# Working through an antibody interface with phosphoribosyl-ATP pyrophosphatase

The target, phosphoribosyl-ATP pyrophosphatase from a Planctomycetales bacterium: MNESLQVLRRLANVIDQRYRQRPPDSYTTLLFNSGPENIVAKFSEEAAELVEAAREEKGPQGAGRAERVRDEAADVLFHLLVLLRDAQVPLDDVCQELVRREGQSGLTPPPPSDPS

The starting antibody Fv: VH: QVQLQQSDAELVKPGASVKISCKASGYTSIMYFLHWVKQKPEQGLEWIGYINLNTGRAKYNEKFKGKATLTADKSSSTAYMQLNSLTSEDSAVYFCKMLPSYYWGQGTTLTVSS VL: DIVMTQSQKFMSTSLGNRVSVTCKASQNVPSLIAWFQQKPGQSPKTLIYSVDKRASGVPDRFTGSGSGTDFTLTINNVQSEDLAEYFCQQVTLDGLTFGGGTKLEIK

Folding the sequences together gives this model.
Amino acid sequence: MNESLQVLRRLANVIDQRYRQRPPDSYTTLLFNSGPENIVAKFSEEAAELVEAAREEKGPQGAGRAERVRDEAADVLFHLLVLLRDAQVPLDDVCQELVRREGQSGLTPPPPSDPS
Amino acid sequence: QVQLQQSDAELVKPGASVKISCKASGYTSIMYFLHWVKQKPEQGLEWIGYINLNTGRAKYNEKFKGKATLTADKSSSTAYMQLNSLTSEDSAVYFCKMLPSYYWGQGTTLTVSS
Amino acid sequence: DIVMTQSQKFMSTSLGNRVSVTCKASQNVPSLIAWFQQKPGQSPKTLIYSVDKRASGVPDRFTGSGSGTDFTLTINNVQSEDLAEYFCQQVTLDGLTFGGGTKLEIK
Repeated sequence: MNESLQVLRRLANVIDQRYRQRPPDSYTTLLFNSGPENIVAKFSEEAAELVEAAREEKGPQGAGRAERVRDEAADVLFHLLVLLRDAQVPLDDVCQELVRREGQSGLTPPPPSDPS
Repeated sequence: QVQLQQSDAELVKPGASVKISCKASGYTSIMYFLHWVKQKPEQGLEWIGYINLNTGRAKYNEKFKGKATLTADKSSSTAYMQLNSLTSEDSAVYFCKMLPSYYWGQGTTLTVSS
Repeated sequence: DIVMTQSQKFMSTSLGNRVSVTCKASQNVPSLIAWFQQKPGQSPKTLIYSVDKRASGVPDRFTGSGSGTDFTLTINNVQSEDLAEYFCQQVTLDGLTFGGGTKLEIK
């Protein structure tokens, strides 16, 4: 659903606001204040937790694999957006790179040529 | 405003287990980490661990591995701490707290008595 | 990981005086130091967060300062209701670390 994918844009905007304002009651502020090395380390940790969830047949709390992967993937997406903001890379730039790759791969109809 | 409501005081026998709850409300962040802290009389505060309320994944202070088990019910925004094989050393007040660090629960007193 | 040390366990003062409670981290820390007040039989109450920000409802006479490894809670014009124990805390992505506490007494 297009509305559900729009949440990534809204979240990136919220993370940008957290980057600039640093409110004291936000986990995002804790991440940004911890610095780039810690942001990268936290992303690696969250990625490993997603991998672990994907490899498990049964969860420790009775949750199915798909549900655990969904929840861990949401955490990975959040931490990826934090990493991108700290590196000063707009989410739209990443998406445009994926659009460029689609045009080369033939996964969708070729995009319009770059306008002159 | 964040509010953390903990379950009532418990009186239990040595060797038993107990499960303490902490219900969170009034927060707007999508990343929720709930920490548990132990305080014995005349002793300082000890960090037990935290639980990610979104994923149910927990991390523990090494000292409390095997003693404490952290779980969460995402639908009710409630965290639980189970303490196993209780001894008199487990008699304490247990607090939950939310990141960022200024929200505290009211505390749950655990008394382990013969 | 990080050890937070409050070198003085007890401090005595008189009403109206200025006192400083100190806290030393074993390593440089992010600007996420908090200070708590705890009275007997009560849960901790946050006074200061992010090194120097007062929590809602905390009187101006409480101030926080510091950087790197050295942090201070200053209480100006000590009042009788300030008789309590004071703890510093470091928040990290991996957990919480607490100072050992400093009990403030009135002579």

The site includes a target loop around P24 and D25, a helix bearing Y27, L30 and L31, and an acidic helical surface with E49, E52, D71, E72 and D75. Binder residues are marked VH or VL, and unmarked residues belong to the target. Numbering is sequential along each chain.

All structures and outcomes here are computed predictions, not measurements. Each candidate is built on, and compared with, the best design so far, called the parent.

## VH Y102H

Problem: Is VH Y102H affinity-enhancing, affinity-reducing or affinity-neutral?

Solution: Affinity-reducing, by prediction. The CDR-H3 tyrosine rests against target P24, whereas histidine finds no lasting partner. That loss probably outweighs new packing between VH M31 and D75. The parent stays.

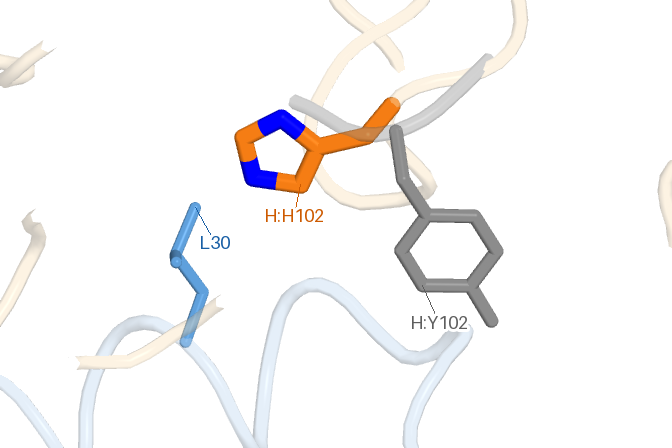
VH Y102H near target L30, with the old binder laid onto the new pose, the old side chain gray, the new orange and the target blue. Here and below, any dashes link polar atoms that lie close in one sampled model; the discussion ignores those that don't recur across predictions.

## VH P100V and VL L93Y

Problem: Does this pair improve binding over the parent?

Solution: No, predicted binding declines sharply. In the parent, VH P100 lies against D25 and S26, and VL L93 against L30 and L31. The candidate cannot be placed reliably, so contacts cannot explain the decline. It is dropped.

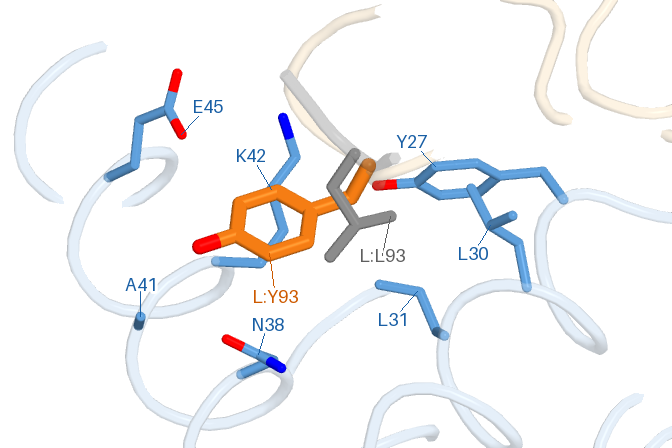
VL L93Y among target Y27, L30, L31, N38 and K42.

## VH Y102R and VL L32N/K53R/V91L

Problem: Is this set beneficial, detrimental or neutral?

Solution: Beneficial in the prediction, and it becomes the parent. VH R102 trades packing on P24 for a backbone hydrogen bond with D25. VL N32 still touches L30 and adds hydrogen bonds to its backbone and to N33. VL R53 bonds to the backbones of Q21 and R22, where lysine has no steady partner. VL L91 keeps the L30 contact, and VL P30 now meets S34.

Asparagine and arginine are good donors for exposed backbone carbonyls, which may explain the gain, but no replacement earns credit alone.

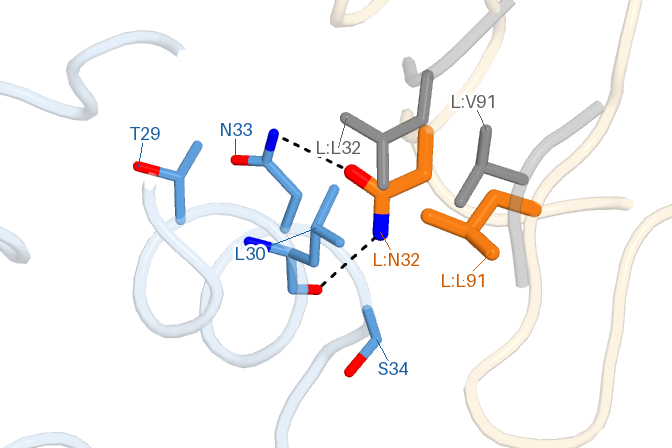
VL L32N/V91L beside target T29, L30, N33 and S34.

## VH F33Y

Problem: Does VH F33Y favour or disfavour binding?

Solution: It is predicted to do neither. Both CDR-H1 rings pack against Y27. The added hydroxyl bonds to E46, and VH P100 reaches P24, but the cost of stripping water from the polar groups may cancel any benefit. The parent stays.

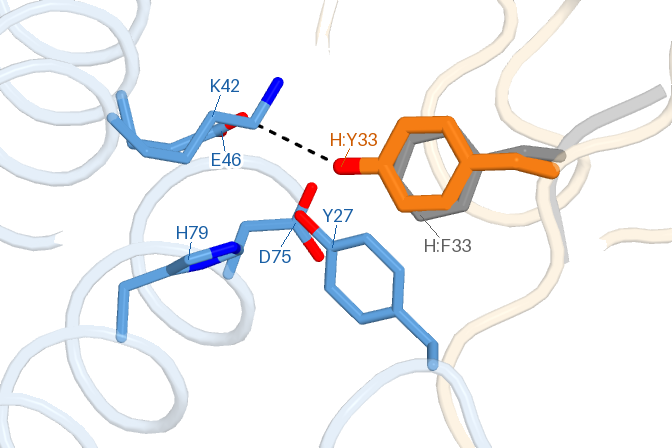
VH F33Y with target Y27, K42 and E46.

## VH T55P

Problem: Does VH T55P enhance affinity, reduce it or leave it unchanged?

Solution: It greatly reduces predicted affinity and is discarded. Threonine sits against D71 and E72, which proline only grazes. VH N52 loses its bond to D75, and VH R57 exchanges its bonds to E52 and the E49 backbone for salt bridges with E46 and D75. Proline's constrained backbone may reshape CDR-H2.

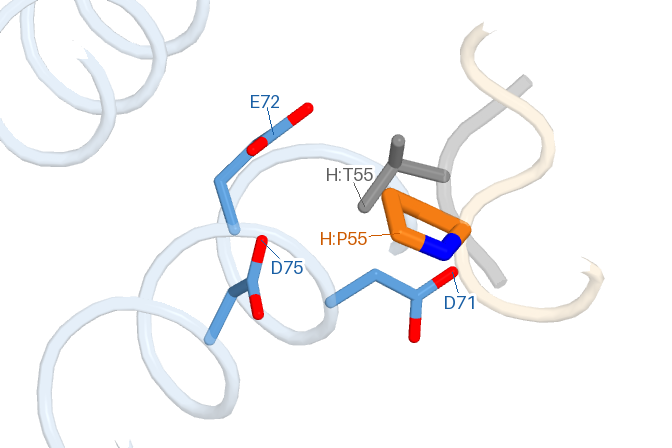
VH T55P facing target D71, E72 and D75.

## VH M31D/F33L/S101K and VL R53L

Problem: Does this candidate bind better than the parent?

Solution: No, modelled binding falls steeply, with no dependable pose. The parent, which stays, has VH M31 and F33 against Y27, VH S101 skimming D25, and VL R53 bonded to the target loop. Aspartate near D75 could be repelled, and leucine cannot reproduce arginine's hydrogen bonds, but neither cause is isolated.

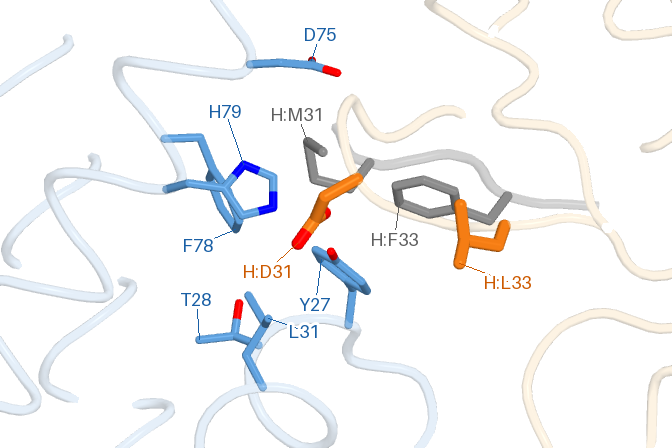
VH M31D/F33L laid onto the parent's pose, near target Y27, D75 and F78.

## VL Y49S/L93Q

Problem: Which label fits VL Y49S/L93Q: beneficial, detrimental or neutral?

Solution: Strongly detrimental, as computed, so the parent stays. Framework residue VL Y49 covers P24, and VL L93 meets L31, N38 and K42. Polar replacements plausibly weaken both patches, although the candidate's placement is too uncertain to confirm this.

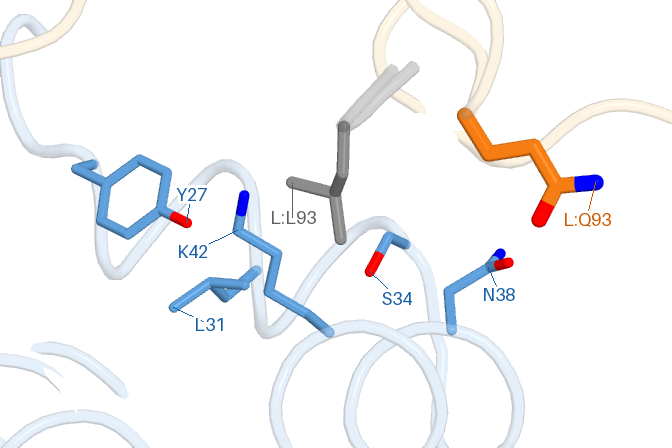
VL L93Q laid onto the parent's pose, near target L31, N38 and K42.

## VL S31K

Problem: Is binding favoured or disfavoured by VL S31K?

Solution: Neither, in the prediction. The CDR-L1 serine bonds to the N33 backbone, while lysine merely brushes that residue, suggesting that this bond contributes little. Serine is kept.

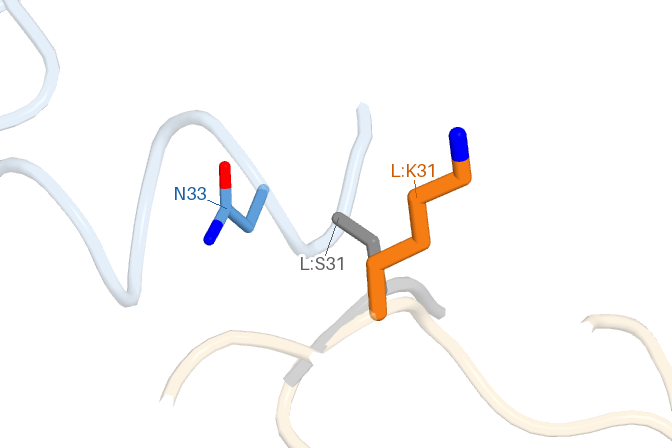
VL S31K beside target N33.

## VL N32L/D52S

Problem: Is this pair affinity-enhancing, affinity-reducing or affinity-neutral?

Solution: Severely affinity-reducing, by prediction, and not retained. VL N32 bonds to L30 and N33, whereas VL D52 has no steady contact. Losing the amide is a natural suspect, but the starting design accommodates leucine here, and this candidate offers no trustworthy pose to inspect.

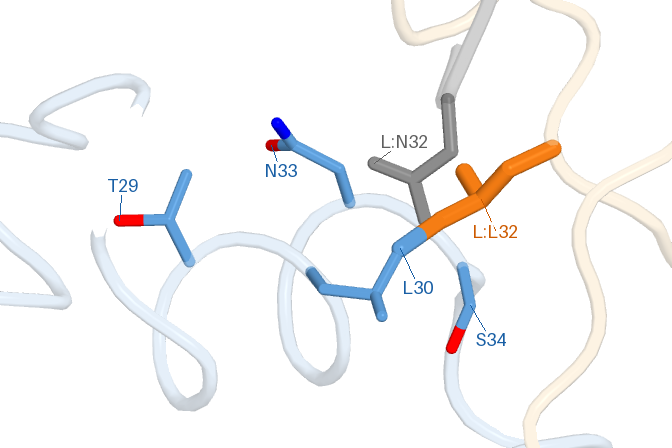
VL N32L with target T29, L30, N33 and S34.

## VH T55V and VL R53F/L91V/L93D

Problem: Compared with the parent, is binding improved?

Solution: No, computed binding is far weaker, and the parent stays. VH V55 loosens the packing on D71 and E72, and nearby VH R57 loses contacts. VL F53 gives up the bonds to Q21 and R22, VL V91 scarcely reaches L30, and VL D93 swaps leucine's packing for a negative charge near E45. Any of these could contribute.

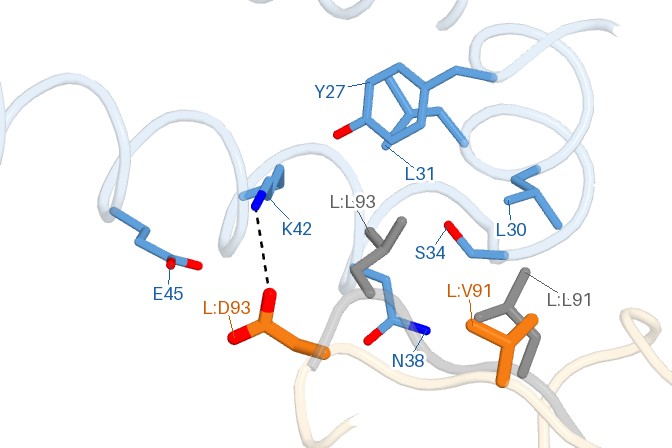
VL L91V/L93D near target L30, L31, K42 and E45.

## VH N52L and VL R53P

Problem: Would you label this pair beneficial, detrimental or neutral?

Solution: Highly detrimental in the prediction, and set aside. In the parent, VH N52 bonds to D75 and VL R53 to the target loop's backbone. Neither new side chain can make such bonds, a plausible cause, though the candidate's pose remains unresolved.

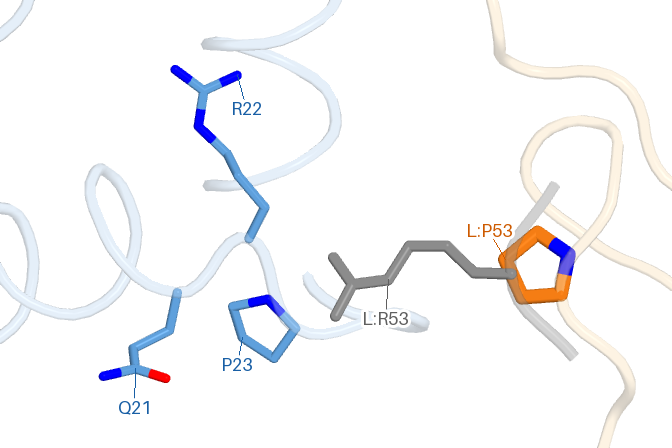
VL R53P beside target Q21, R22 and P23.

## VH F33W/S101E and VL Y49R/R53K

Problem: Does this set favour or disfavour binding?

Solution: It heavily disfavours predicted binding, so the parent stays. The VH replacements enlarge the ring against Y27 and put an acid near D25. The VL replacements remove the ring over P24 and the arginine bonded to Q21 and R22. Without a credible pose, these remain only possible causes.

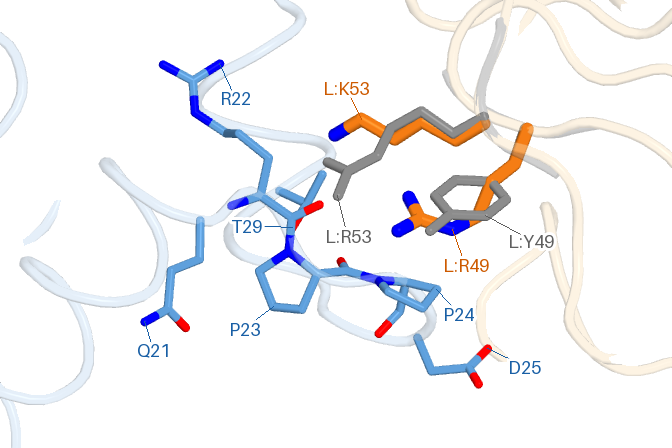
VL Y49R/R53K laid onto the parent's pose, along target Q21 to D25.

## VH Y32K

Problem: Does VH Y32K enhance, reduce or preserve affinity?

Solution: It enhances predicted affinity, and this candidate becomes the parent. Neither tyrosine nor lysine at this CDR-H1 position steadily touches the target, so contacts do not explain the gain. Longer-range attraction to the acidic surface is one possibility.

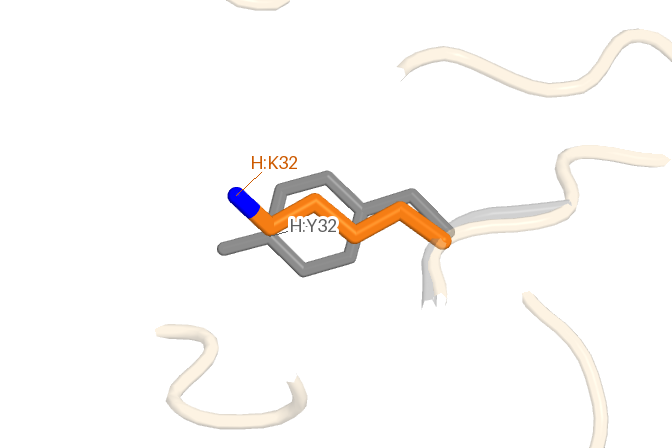
VH Y32K, with no target residue close enough to draw.

## VL A55I/L91I

Problem: Does VL A55I/L91I bind better than the parent?

Solution: Yes, modelled binding improves, and both replacements carry forward. VL I55 reaches P24, which alanine does not, and VL I91 settles against L30, which leucine only grazes in this parent. VH Y103 also gains packing and a hydrogen bond with D25. A closer nonpolar fit probably helps, though the two effects cannot be separated.

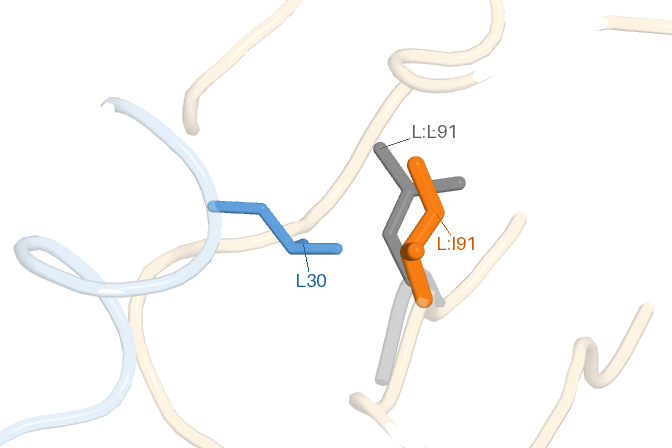
VL L91I beside target L30.

## VH S29K/P100Q and VL P30I/D94G

Problem: Is this candidate beneficial, detrimental or neutral?

Solution: Very detrimental, as modelled, and dropped. In the parent, VH P100 meets D25 and S26, VL P30 meets S34, VH S29 skims D25 and Y27, and VL D94 lies near like-charged E45. Removing both prolines might loosen the binder's loops, but no reliable structure supports that guess.

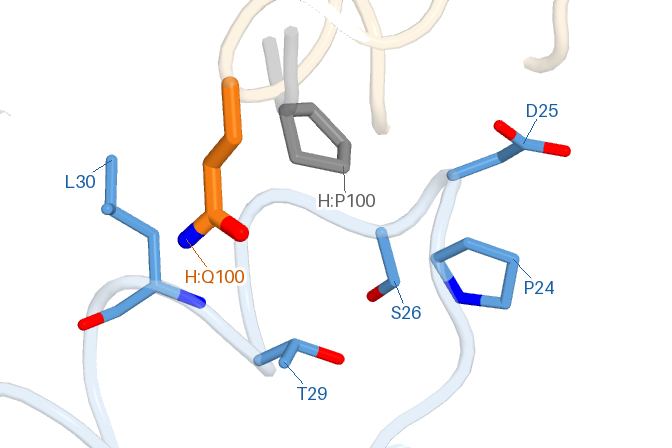
VH P100Q laid onto the parent's pose, near target P24, D25 and S26.

## VH F33S/Y50F/Y103R and VL S31R

Problem: Do these replacements favour or disfavour binding?

Solution: They disfavour it in the prediction, and the parent stays. VH S33 loses the packing on Y27, VH R103 loses tyrosine's hold on D25, and the VH R102 salt bridge to D25 disappears. VH F50 sheds faint contacts with K42 and E45, while VL R31, like serine, only brushes N33. The losses at Y27 and D25 seem the likeliest causes.

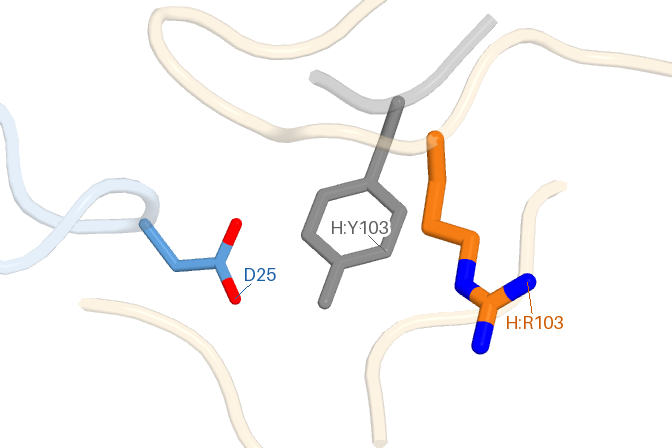
VH Y103R beside target D25.

## VH M31I and VL P30N

Problem: Is this candidate affinity-enhancing, affinity-reducing or affinity-neutral?

Solution: Affinity-neutral, as computed, and not adopted. VH I31 keeps methionine's contacts with Y27 and F78, though not D75. VL N30 keeps S34 and adds N33, while VH Y103 loses its hydrogen bond to D25. The preserved packing may be enough.

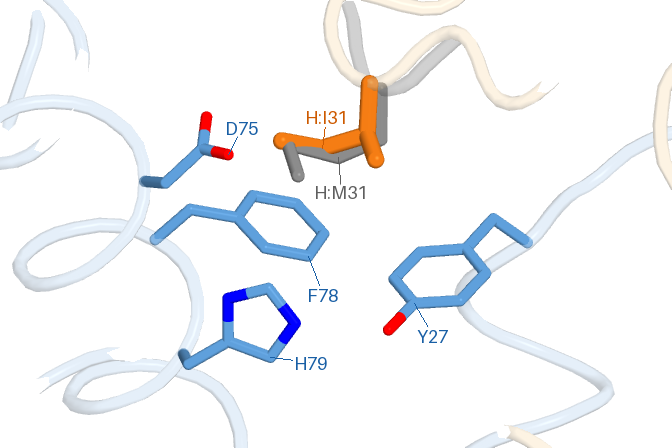
VH M31I among target Y27, D75, F78 and H79.

## VH G56V/P100T and VL N32V/Y49N

Problem: Does this set improve on the parent's binding?

Solution: No, predicted binding declines, and the parent stays. VH V56 newly grazes Q61, and VH T100 keeps proline's packing while bonding to the D25 backbone. However, VL V32 loses the hydrogen bonds to L30 and N33. VL N49 shifts tyrosine's backbone bond from R22 to P24 and loses P23, and VH Y103 releases D25. The losses apparently outweigh the gains.

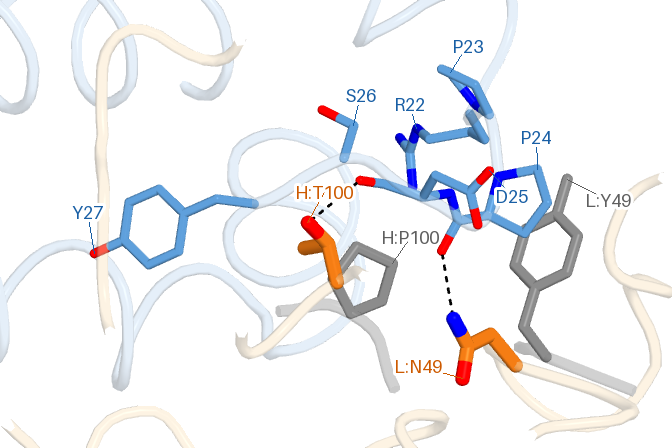
VH P100T and VL Y49N along target R22 to Y27.

## What this target wants

The best design, predicted to bind far better than the start, carries VH Y32K/Y102R and VL L32N/K53R/A55I/V91I.

Its sequence: VH: QVQLQQSDAELVKPGASVKISCKASGYTSIMKFLHWVKQKPEQGLEWIGYINLNTGRAKYNEKFKGKATLTADKSSSTAYMQLNSLTSEDSAVYFCKMLPSRYWGQGTTLTVSS VL: DIVMTQSQKFMSTSLGNRVSVTCKASQNVPSNIAWFQQKPGQSPKTLIYSVDRRISGVPDRFTGSGSGTDFTLTINNVQSEDLAEYFCQQITLDGLTFGGGTKLEIK

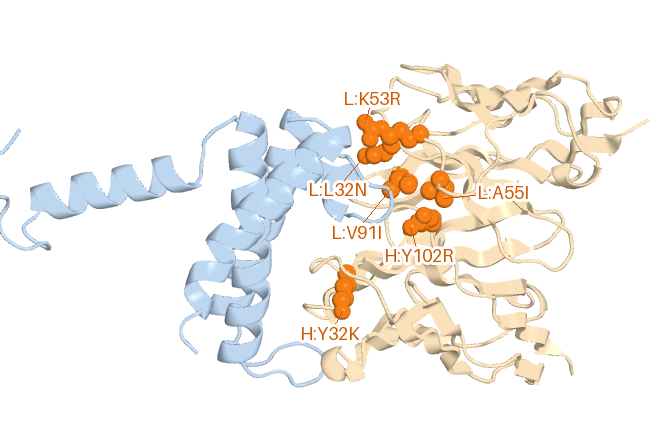
The whole final complex, with the target pale blue, the binder pale orange and the side chains that differ from the start as orange spheres.

Along the target loop from Q21 to S26, the predictions favour hydrogen bonding supported by packing. VL R53 and Y49 bond to the backbone, VL Y49 and I55 cover P24, and VH P100, R102 and Y103 engage D25.

Around Y27, L30 and F78, they favour nonpolar side chains: methionine or isoleucine at VH 31, phenylalanine or tyrosine at VH 33, isoleucine at VL 91 and leucine at VL 93. The amide of VL N32 adds hydrogen bonds alongside them. The acidic surface is met by polar VH N52 and T55 and basic VH R57, K59 and K74. Lysine at VH 32 is favoured even without direct contact.

The predictions argue most directly against proline at VH 55. Less certainly, because those replacements come in groups, they argue against adding acids near target carboxylates, removing the rings over P24 and Y27, and giving up the hydrogen bonds of VH N52, VL N32 or VL R53.